The binder covers a patch of the sulfurtransferase TusA from Moraxellaceae made of a loop and two neighbouring helices. Nonpolar side chains fill the middle of this surface, and charged ones lie around its edge.

Target sequence: MSQNTEQADKQTYEQTPNHTLDTKGLICPEPVMLLHKTIRKAAGGECIEVLATDPATTRDIPNFCRHLGHTLSLEQTLEDGSYRYLIIKKN

The starting design is a helical minibinder of 92 residues: SSKELRYHVKMVLDFIIRKGREARRLRADPNSRPSDFRKLVRQTKRVVKTVKLVLDPKDKSVQRVLKLLNELIALLRMLVKEAEAKEAAQAQ

Predicted starting complex, target first:
Amino acid sequence: MSQNTEQADKQTYEQTPNHTLDTKGLICPEPVMLLHKTIRKAAGGECIEVLATDPATTRDIPNFCRHLGHTLSLEQTLEDGSYRYLIIKKN
Amino acid sequence: SSKELRYHVKMVLDFIIRKGREARRLRADPNSRPSDFRKLVRQTKRVVKTVKLVLDPKDKSVQRVLKLLNELIALLRMLVKEAEAKEAAQAQ
């Protein structure tokens, strides 16, 4: 078994975003409301990247995904202290 | 859908409650300044813009939250004036 299988498995956890939504500087409820608008434009299975600075998004975005049935595939805090999310729209 | 609409209406109502609480805390704080209340005005006005962009303004529940947001803006503007008057009185 080659090293290529392990590298591919690690890379398959992060889907390349089809849409990017920049909400840096915005506060609740705006990031989630704008995400809703972006989700409406996306097709099922597409990946939406969200950038945010409001700490409330660490609660609100997971809750939005759970409530509406989308998959939160990545939640990370970047080096500058901002947040990055990858969301897969339900089929 | 009505599920998505209800979710966002609730988030806007929660925002209104939180800003009301923040305004009360600032009003009671002797160190608050007019700029603290002006920030709340700006934040609330931005939420009005986002509600109009994302939600259908012809929906009755959307119209109700817009009315509440505008009433909050009016209250916050009064608090800006109150804070400005206090600041002016202290400068005597």

The target's loop runs from Leu26 to Pro29. One helix follows with Glu30, Val32, Met33, Leu34, His36, Lys37 and Arg40, and the other supplies Asp60, Asn63, Phe64, His67 and Leu68. The binder lays its first two helices across them. All structures and effects on binding here are computed predictions, and none has been measured. Each round edits the best design so far and is compared with it.

Round 1 changes Arg46 to Ala in the binder's second helix, and as far as binding goes, the edit is predicted to be neutral. Arginine forms a salt bridge with target Glu30 and rests against Leu26, whereas alanine only grazes Glu30. The bridge seems dispensable here, perhaps because water competes for charges at an interface's edge. Arg46 stays.

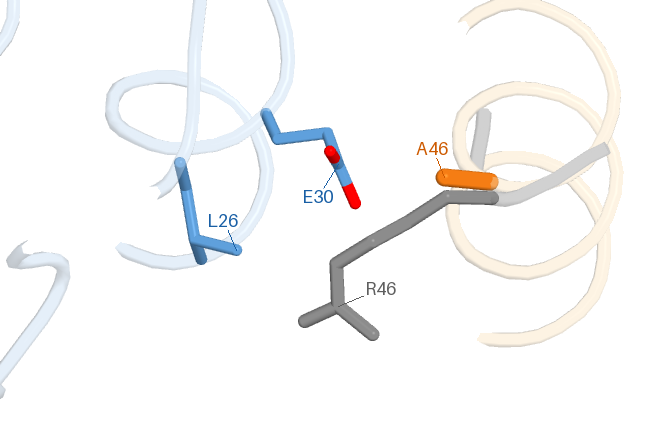
Arg46 to Ala beside target Leu26 and Glu30, with the old side chain gray, the new one orange and target residues blue. Only one of the repeated predictions is pictured each time, with dashes for its possible hydrogen bonds; the description keeps to bonds found in a majority of the models.

Round 2 combines His8 to Arg, Phe15 to Tyr and Val51 to Ala, and predicted binding is sharply reduced. In the first helix, His8 lies against target Val32 and Met33 and hydrogen-bonds to His36. Arginine gives up that bond and brings its positive charge near target Arg40. Tyr15 still meets Pro29, but Ala51 nearly loses Met33. Repulsion and poorer packing could both contribute, and the set is dropped.

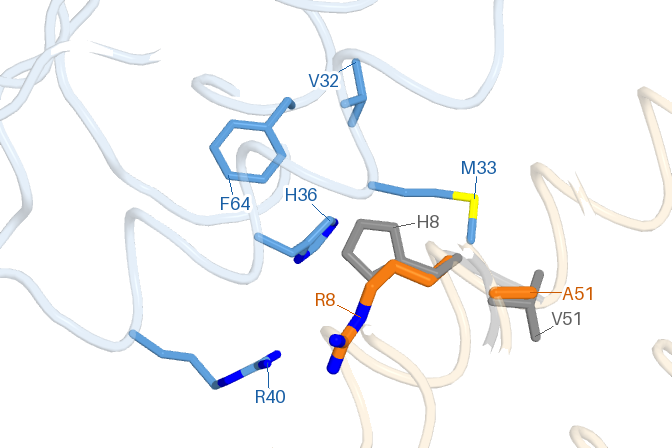
His8 to Arg and Val51 to Ala, with target Val32, Met33, His36, Arg40 and Phe64.

Round 3 makes Lys3 to Val, Tyr7 to Phe and Thr50 to Val, and the prediction places the variant above the best design so far. Position 3 loses its hydrogen bond to the backbone of target His67. Position 7 loses one to the backbone of Phe64, but its ring now nestles among Val32, Asn63, Phe64 and His67. Val50 gives up threonine's bond to Glu30 and keeps Met33 and Leu34. Nonpolar surface may suit this patch better than those bonds do, though no edit can be credited alone. All three are carried forward.

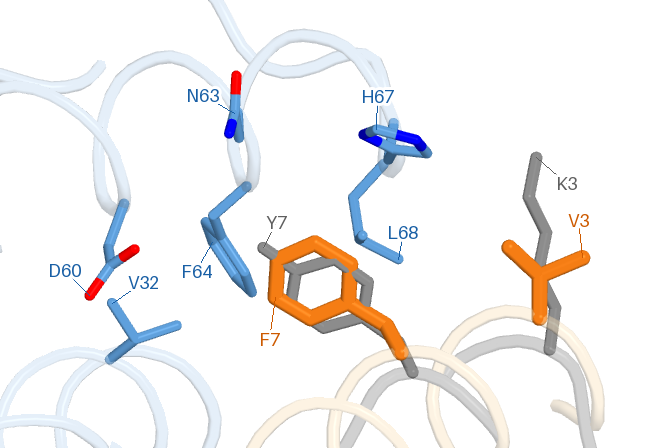
Tyr7 to Phe and Lys3 to Val, with target Val32, Asn63, Phe64, His67 and Leu68.

Round 4 tries Val3 to Pro, Phe7 to Leu and Val54 to Thr, which together are predicted to be detrimental. Pro3 has no lasting contact with the target, and Leu7 only brushes Phe64 where the ring fitted snugly. Thr54, in the second helix, keeps the backbone hydrogen bond to target Arg40 but leaves Met33. Thinner nonpolar packing is a plausible cause, and the edits are discarded.

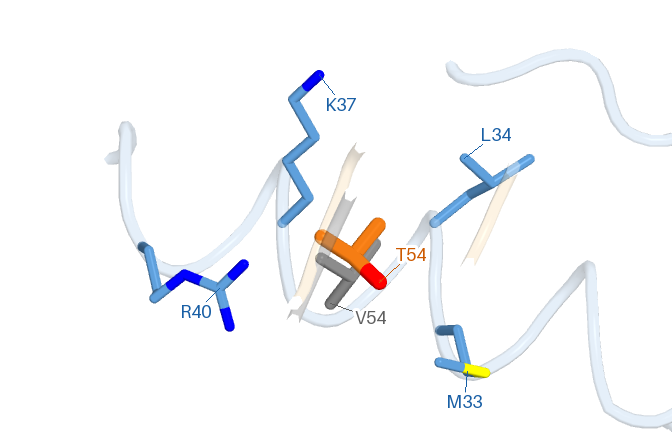
Val54 to Thr, with target Met33, Leu34, Lys37 and Arg40.

After round 5, Val50 to Trp, expected binding is much weaker. The large ring adds target Glu30 and Lys37 to valine's partners, Met33 and Leu34. Meanwhile binder His8 loses Val32, Phe64 and its hydrogen bond to His36. Extra bulk on the second helix apparently unseats the first, so Val50 stays.

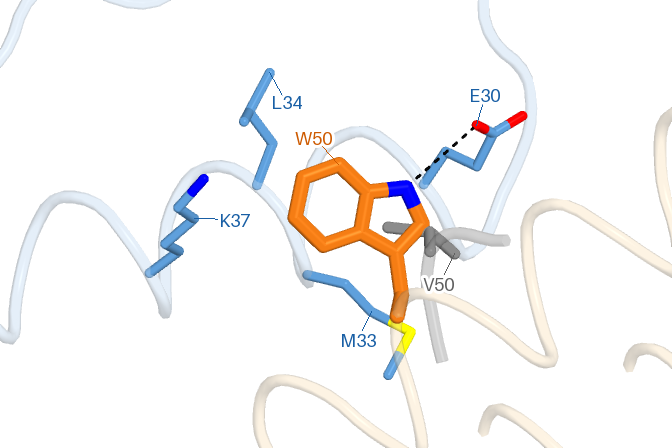
Val50 to Trp, with target Glu30, Met33, Leu34 and Lys37.

Round 6 brings His8 to Asn, Met11 to Asp and Phe15 to Lys, and the prediction puts it far below the best design so far. The original residues form a stripe along the first helix, covering target Pro29, Val32 and Met33. The variant cannot be placed on the target with confidence, so its contacts are unknown. Charges may suit this nonpolar surface poorly, and Asp11 would face the like charge of target Asp60. The set is dropped.

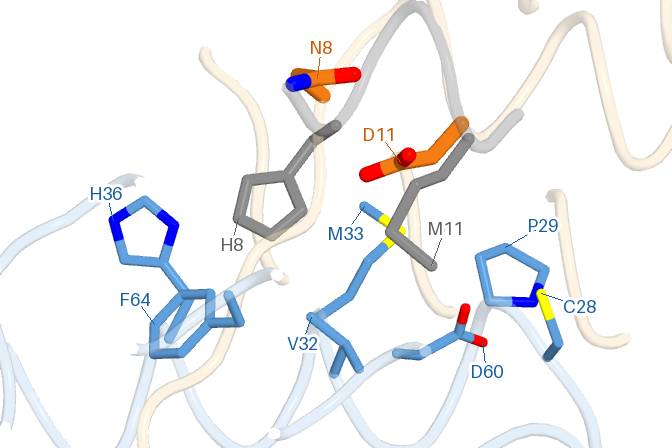
His8 to Asn and Met11 to Asp, laid onto the earlier design's pose, with target Pro29, Val32, Met33, His36 and Asp60.

Round 7 changes Leu55 to Met, in the loop after the second helix, and the computed effect on binding is neutral. Both side chains rest on target Met33, as suits two nonpolar residues of similar size. Binder His8 loses touch with Phe64 at no evident cost. Leu55 is retained.

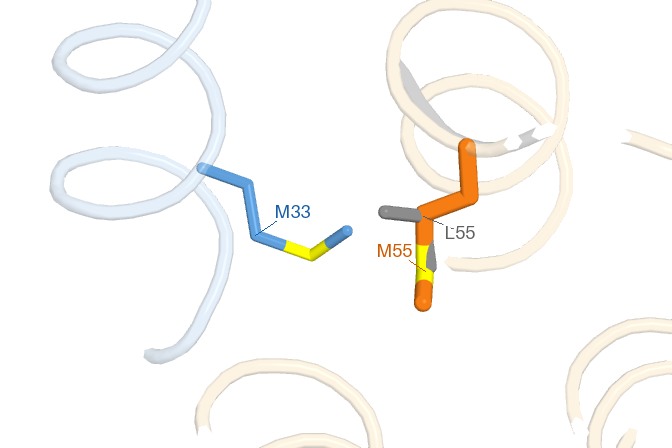
Leu55 to Met beside target Met33.

With round 8, Met11 to Arg, predicted binding improves. Methionine lies against target Pro29, Val32 and Asp60 but has no charge to offer the aspartate. Arginine lies along Cys28 and forms a salt bridge with Asp60. A long side chain with a positive tip seems well matched to this border between nonpolar and acidic surface. Arg11 is carried forward.

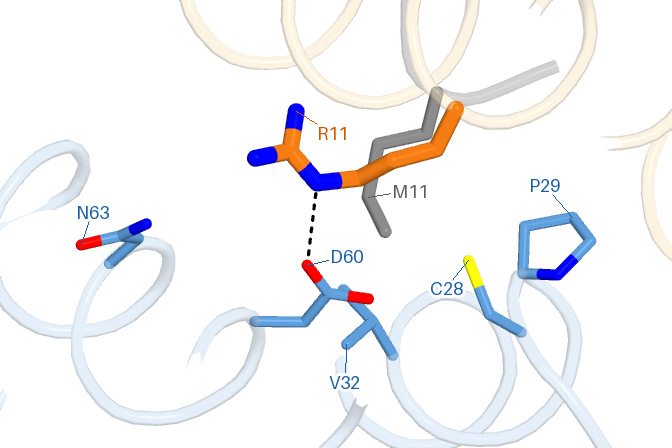
Met11 to Arg, with target Cys28, Pro29, Val32 and Asp60.

Round 9, Lys81 to Ala, comes out level with the best design so far in the prediction. This position is on the binder's third helix, and neither residue makes a lasting contact with the target, so little change is to be expected. Lys81 stays.

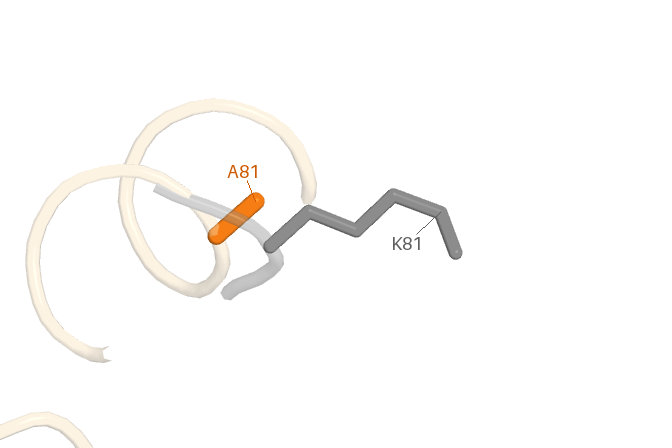
Lys81 to Ala, with no target residue near enough to be drawn.

Round 10 combines Glu4 to Lys, His8 to Arg and Lys19 to Arg, and the set is predicted to be strongly detrimental. The binder takes a different pose. Position 4 leaves target His36 and Leu68, and Arg8 abandons histidine's site to pair with Asp60. Arg19, where lysine just reached Ile27, pairs with Glu30. The new salt bridges apparently fail to make up for the original fit, and the edits are discarded.

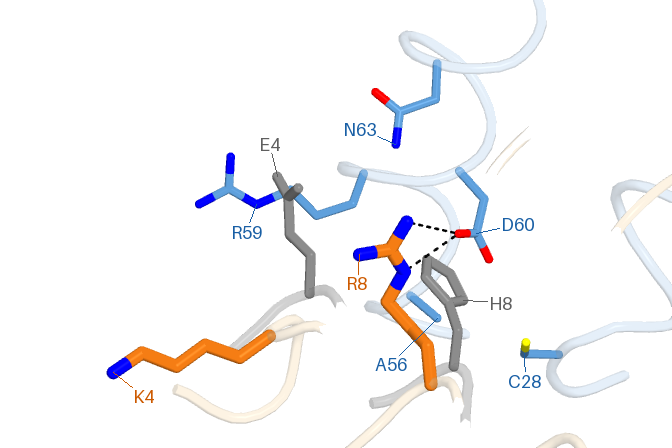
His8 to Arg and Glu4 to Lys, with the old binder laid onto the new pose, near target Cys28, Arg59, Asp60 and Asn63.

After round 11, which makes Phe15 to Met, Val51 to Leu and Leu53 to Lys, modelled binding falls steeply. Met15 keeps target Pro29 but loses Ile27, which the ring also covered. Leu51 still meets Met33, although binder Leu55 no longer does. Leu53 rested against target Lys37, and lysine puts a like charge there. Any of these could contribute, and none is kept.

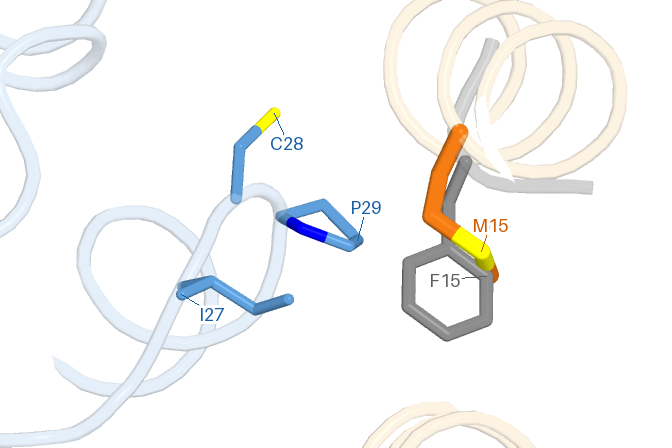
Phe15 to Met, with target Ile27, Cys28 and Pro29.

Round 12, Arg11 to Tyr, is predicted to fall far below the best design so far. Tyrosine touches target Val32 and Asp60 but loses Cys28 and cannot form the salt bridge. Methionine also touched Asp60 and fared worse than arginine, so charge pairing probably matters more here than proximity. Arg11 stays.

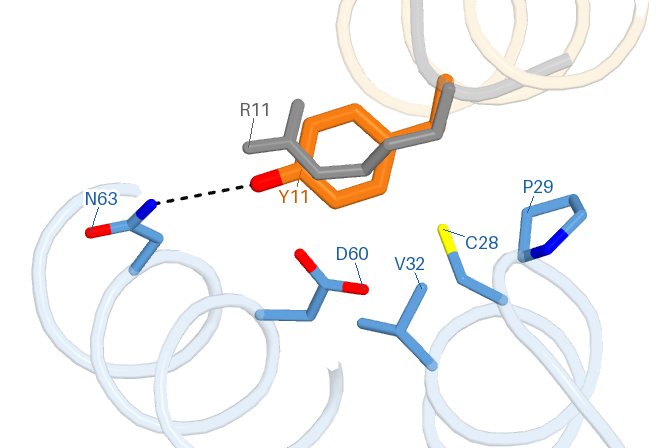
Arg11 to Tyr, with target Cys28, Pro29, Val32 and Asp60.

Round 13 changes Glu4 to Asp, near the start of the first helix, and is computed to be neutral for binding. The shorter acid keeps both the hydrogen bond to target His36 and the packing against His36 and Leu68. With the same chemistry and partners, it offers no advantage and is not adopted.

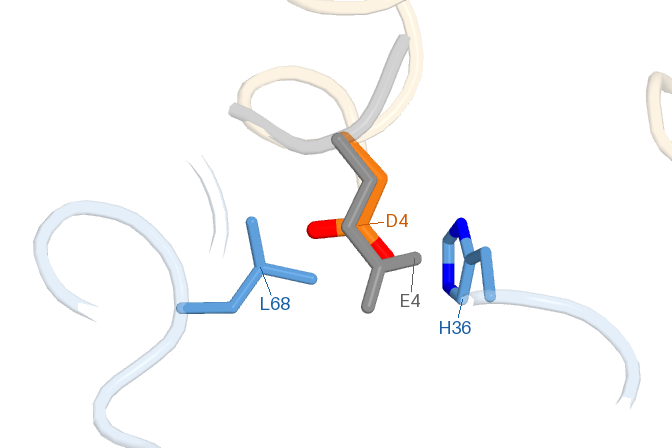
Glu4 to Asp, with target His36 and Leu68.

Round 14 makes Arg46 to Val, Val47 to Ala and Leu55 to Asp, and predicted binding is greatly reduced. The pose changes: position 46 trades target Glu30 for Met33, Ala47 only skims the Pro29 that valine covered, and Asp55 leaves Met33 for a salt bridge with Arg59. Removing Arg46 alone was tolerated earlier, so lost nonpolar packing at 47 and 55 is a reasonable suspect, though unproven. The set is dropped.

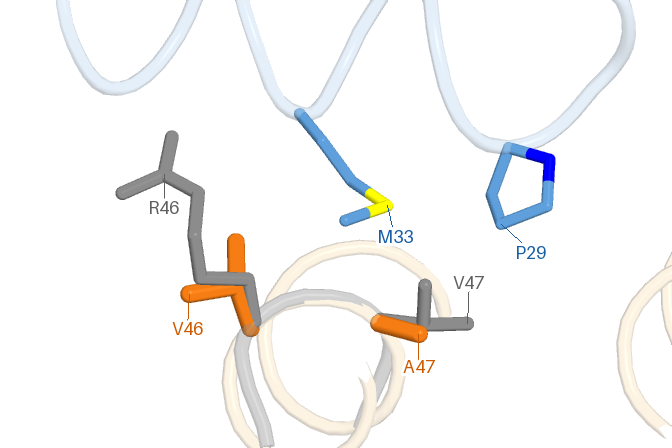
Arg46 to Val and Val47 to Ala, with the old binder laid onto the new pose, near target Pro29 and Met33.

Round 15, His8 to Thr, lands far below the best design so far in the prediction. Threonine retains target Met33 but loses Val32, Phe64 and His36, hydrogen bond included. This lone edit suggests that histidine's flat ring, able both to pack and to hydrogen-bond, is hard to replace. Every earlier variant lacking it also fared badly. His8 stays.

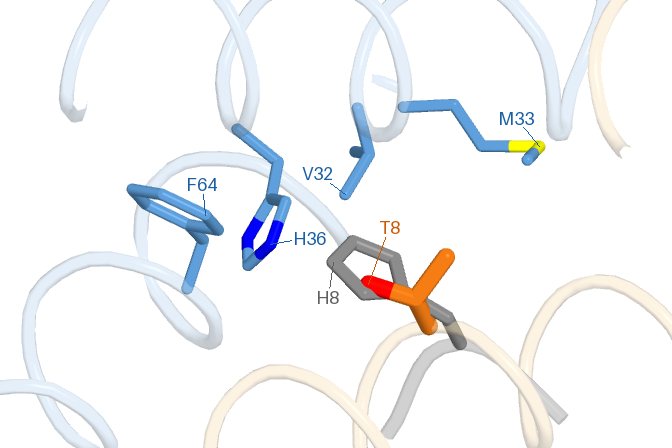
His8 to Thr, with target Val32, Met33, His36 and Phe64.

Round 16 returns Phe7 to Tyr, and the edit is predicted to be detrimental. Tyrosine keeps target Phe64 and hydrogen-bonds to the backbone of Asp60, but loses Val32 and Asn63. Binder Arg11 also loses its salt bridge with Asp60, so the added hydroxyl seems to disturb both the ring's seating and its neighbour. This isolates one of the round 3 edits, albeit in a later background, and Phe7 stays.

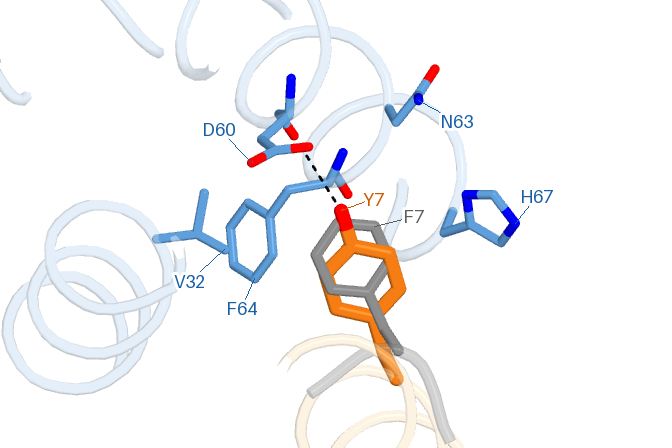
Phe7 to Tyr, with target Val32, Asp60, Asn63 and Phe64.

After round 17, Gln43 to Met, expected binding is essentially unchanged. Either side chain reaches from the second helix to target Ile27, and binder Val12 gains contact with Pro29. This edge position appears to accept polar and nonpolar residues alike. Gln43 is retained.

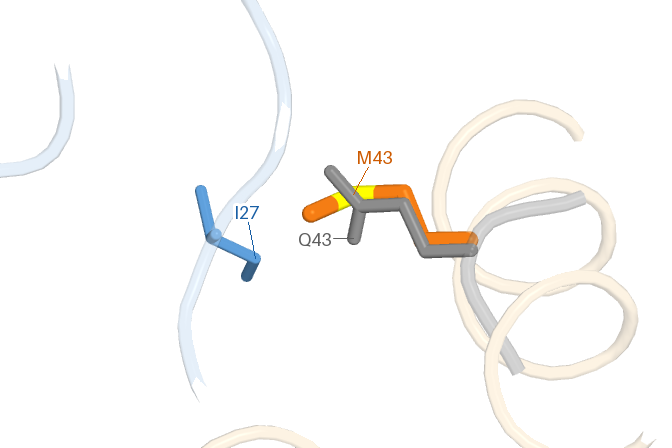
Gln43 to Met beside target Ile27.

Round 18 combines Glu4 to Met, Val12 to Ala and Val54 to Ile, and is predicted to be level with the best design so far. Met4 exchanges the hydrogen bond to target His36 for added contact with Phe64. Position 12 hardly reaches the target in either form. Ile54 preserves valine's contacts with Met33 and His36 and the backbone bond to Arg40. The edits may each be mild or may offset one another, and they are not adopted.

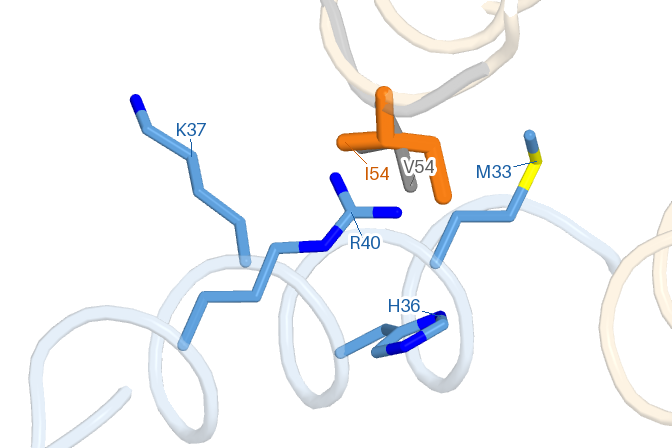
Val54 to Ile, with target Met33, His36, Lys37 and Arg40.

Round 19 changes Glu4 to Gly, and the predicted effect on binding is beneficial. Glycine gives up the hydrogen bond to target His36 and scarcely meets His36 or Leu68. These contacts do not explain the gain, although removing the side chain might let the end of the helix settle more easily. Gly4 is carried forward.

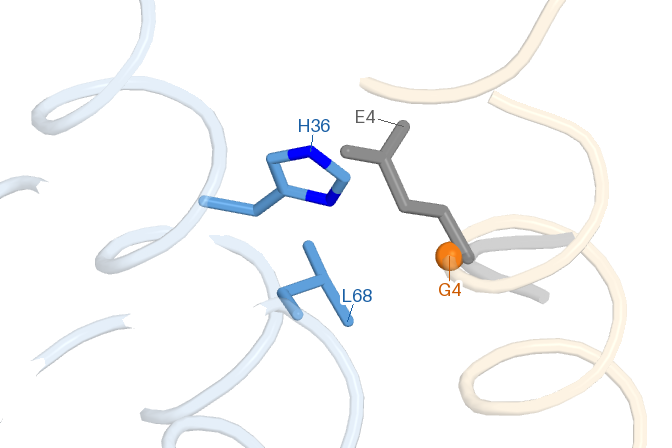
Glu4 to Gly, with target His36 and Leu68.

This design is the best overall, with a confidently modelled interface and predicted binding far better than at the start. It carries Lys3 to Val, Glu4 to Gly, Tyr7 to Phe, Met11 to Arg and Thr50 to Val.

Final sequence: SSVGLRFHVKRVLDFIIRKGREARRLRADPNSRPSDFRKLVRQTKRVVKVVKLVLDPKDKSVQRVLKLLNELIALLRMLVKEAEAKEAAQAQ

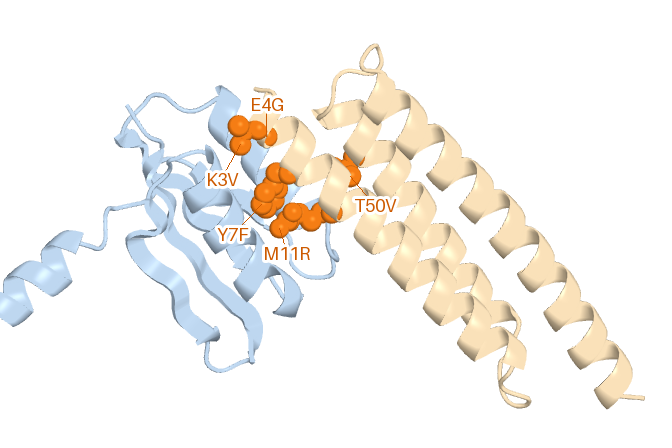
The whole final complex, with the target pale blue, the binder pale orange and side chains that differ from the start as orange spheres.

For this target, the predictions favor a binder whose first helix presents Phe7 to Val32 and Phe64, His8 to Met33 and His36, and Arg11 to Asp60. Single edits support each of these choices, along with glycine at position 4. In the final model, binder Phe15 also covers target Ile27 and Pro29, and Arg18 hydrogen-bonds to the backbone of Cys28. On and just after the second helix, the predictions favor modest nonpolar side chains at 47, 50, 51 and 53 to 55, spread over target Pro29, Met33, Leu34 and Lys37, though much of that evidence comes from combined edits. Positions 43, 46 and 81 appear more tolerant.

The predictions argue against tryptophan at 50, tyrosine at 7 or 11, and replacing His8. Less directly, they discourage positive charges beside target Lys37 or Arg40, and giving up packing in the nonpolar centre for new salt bridges.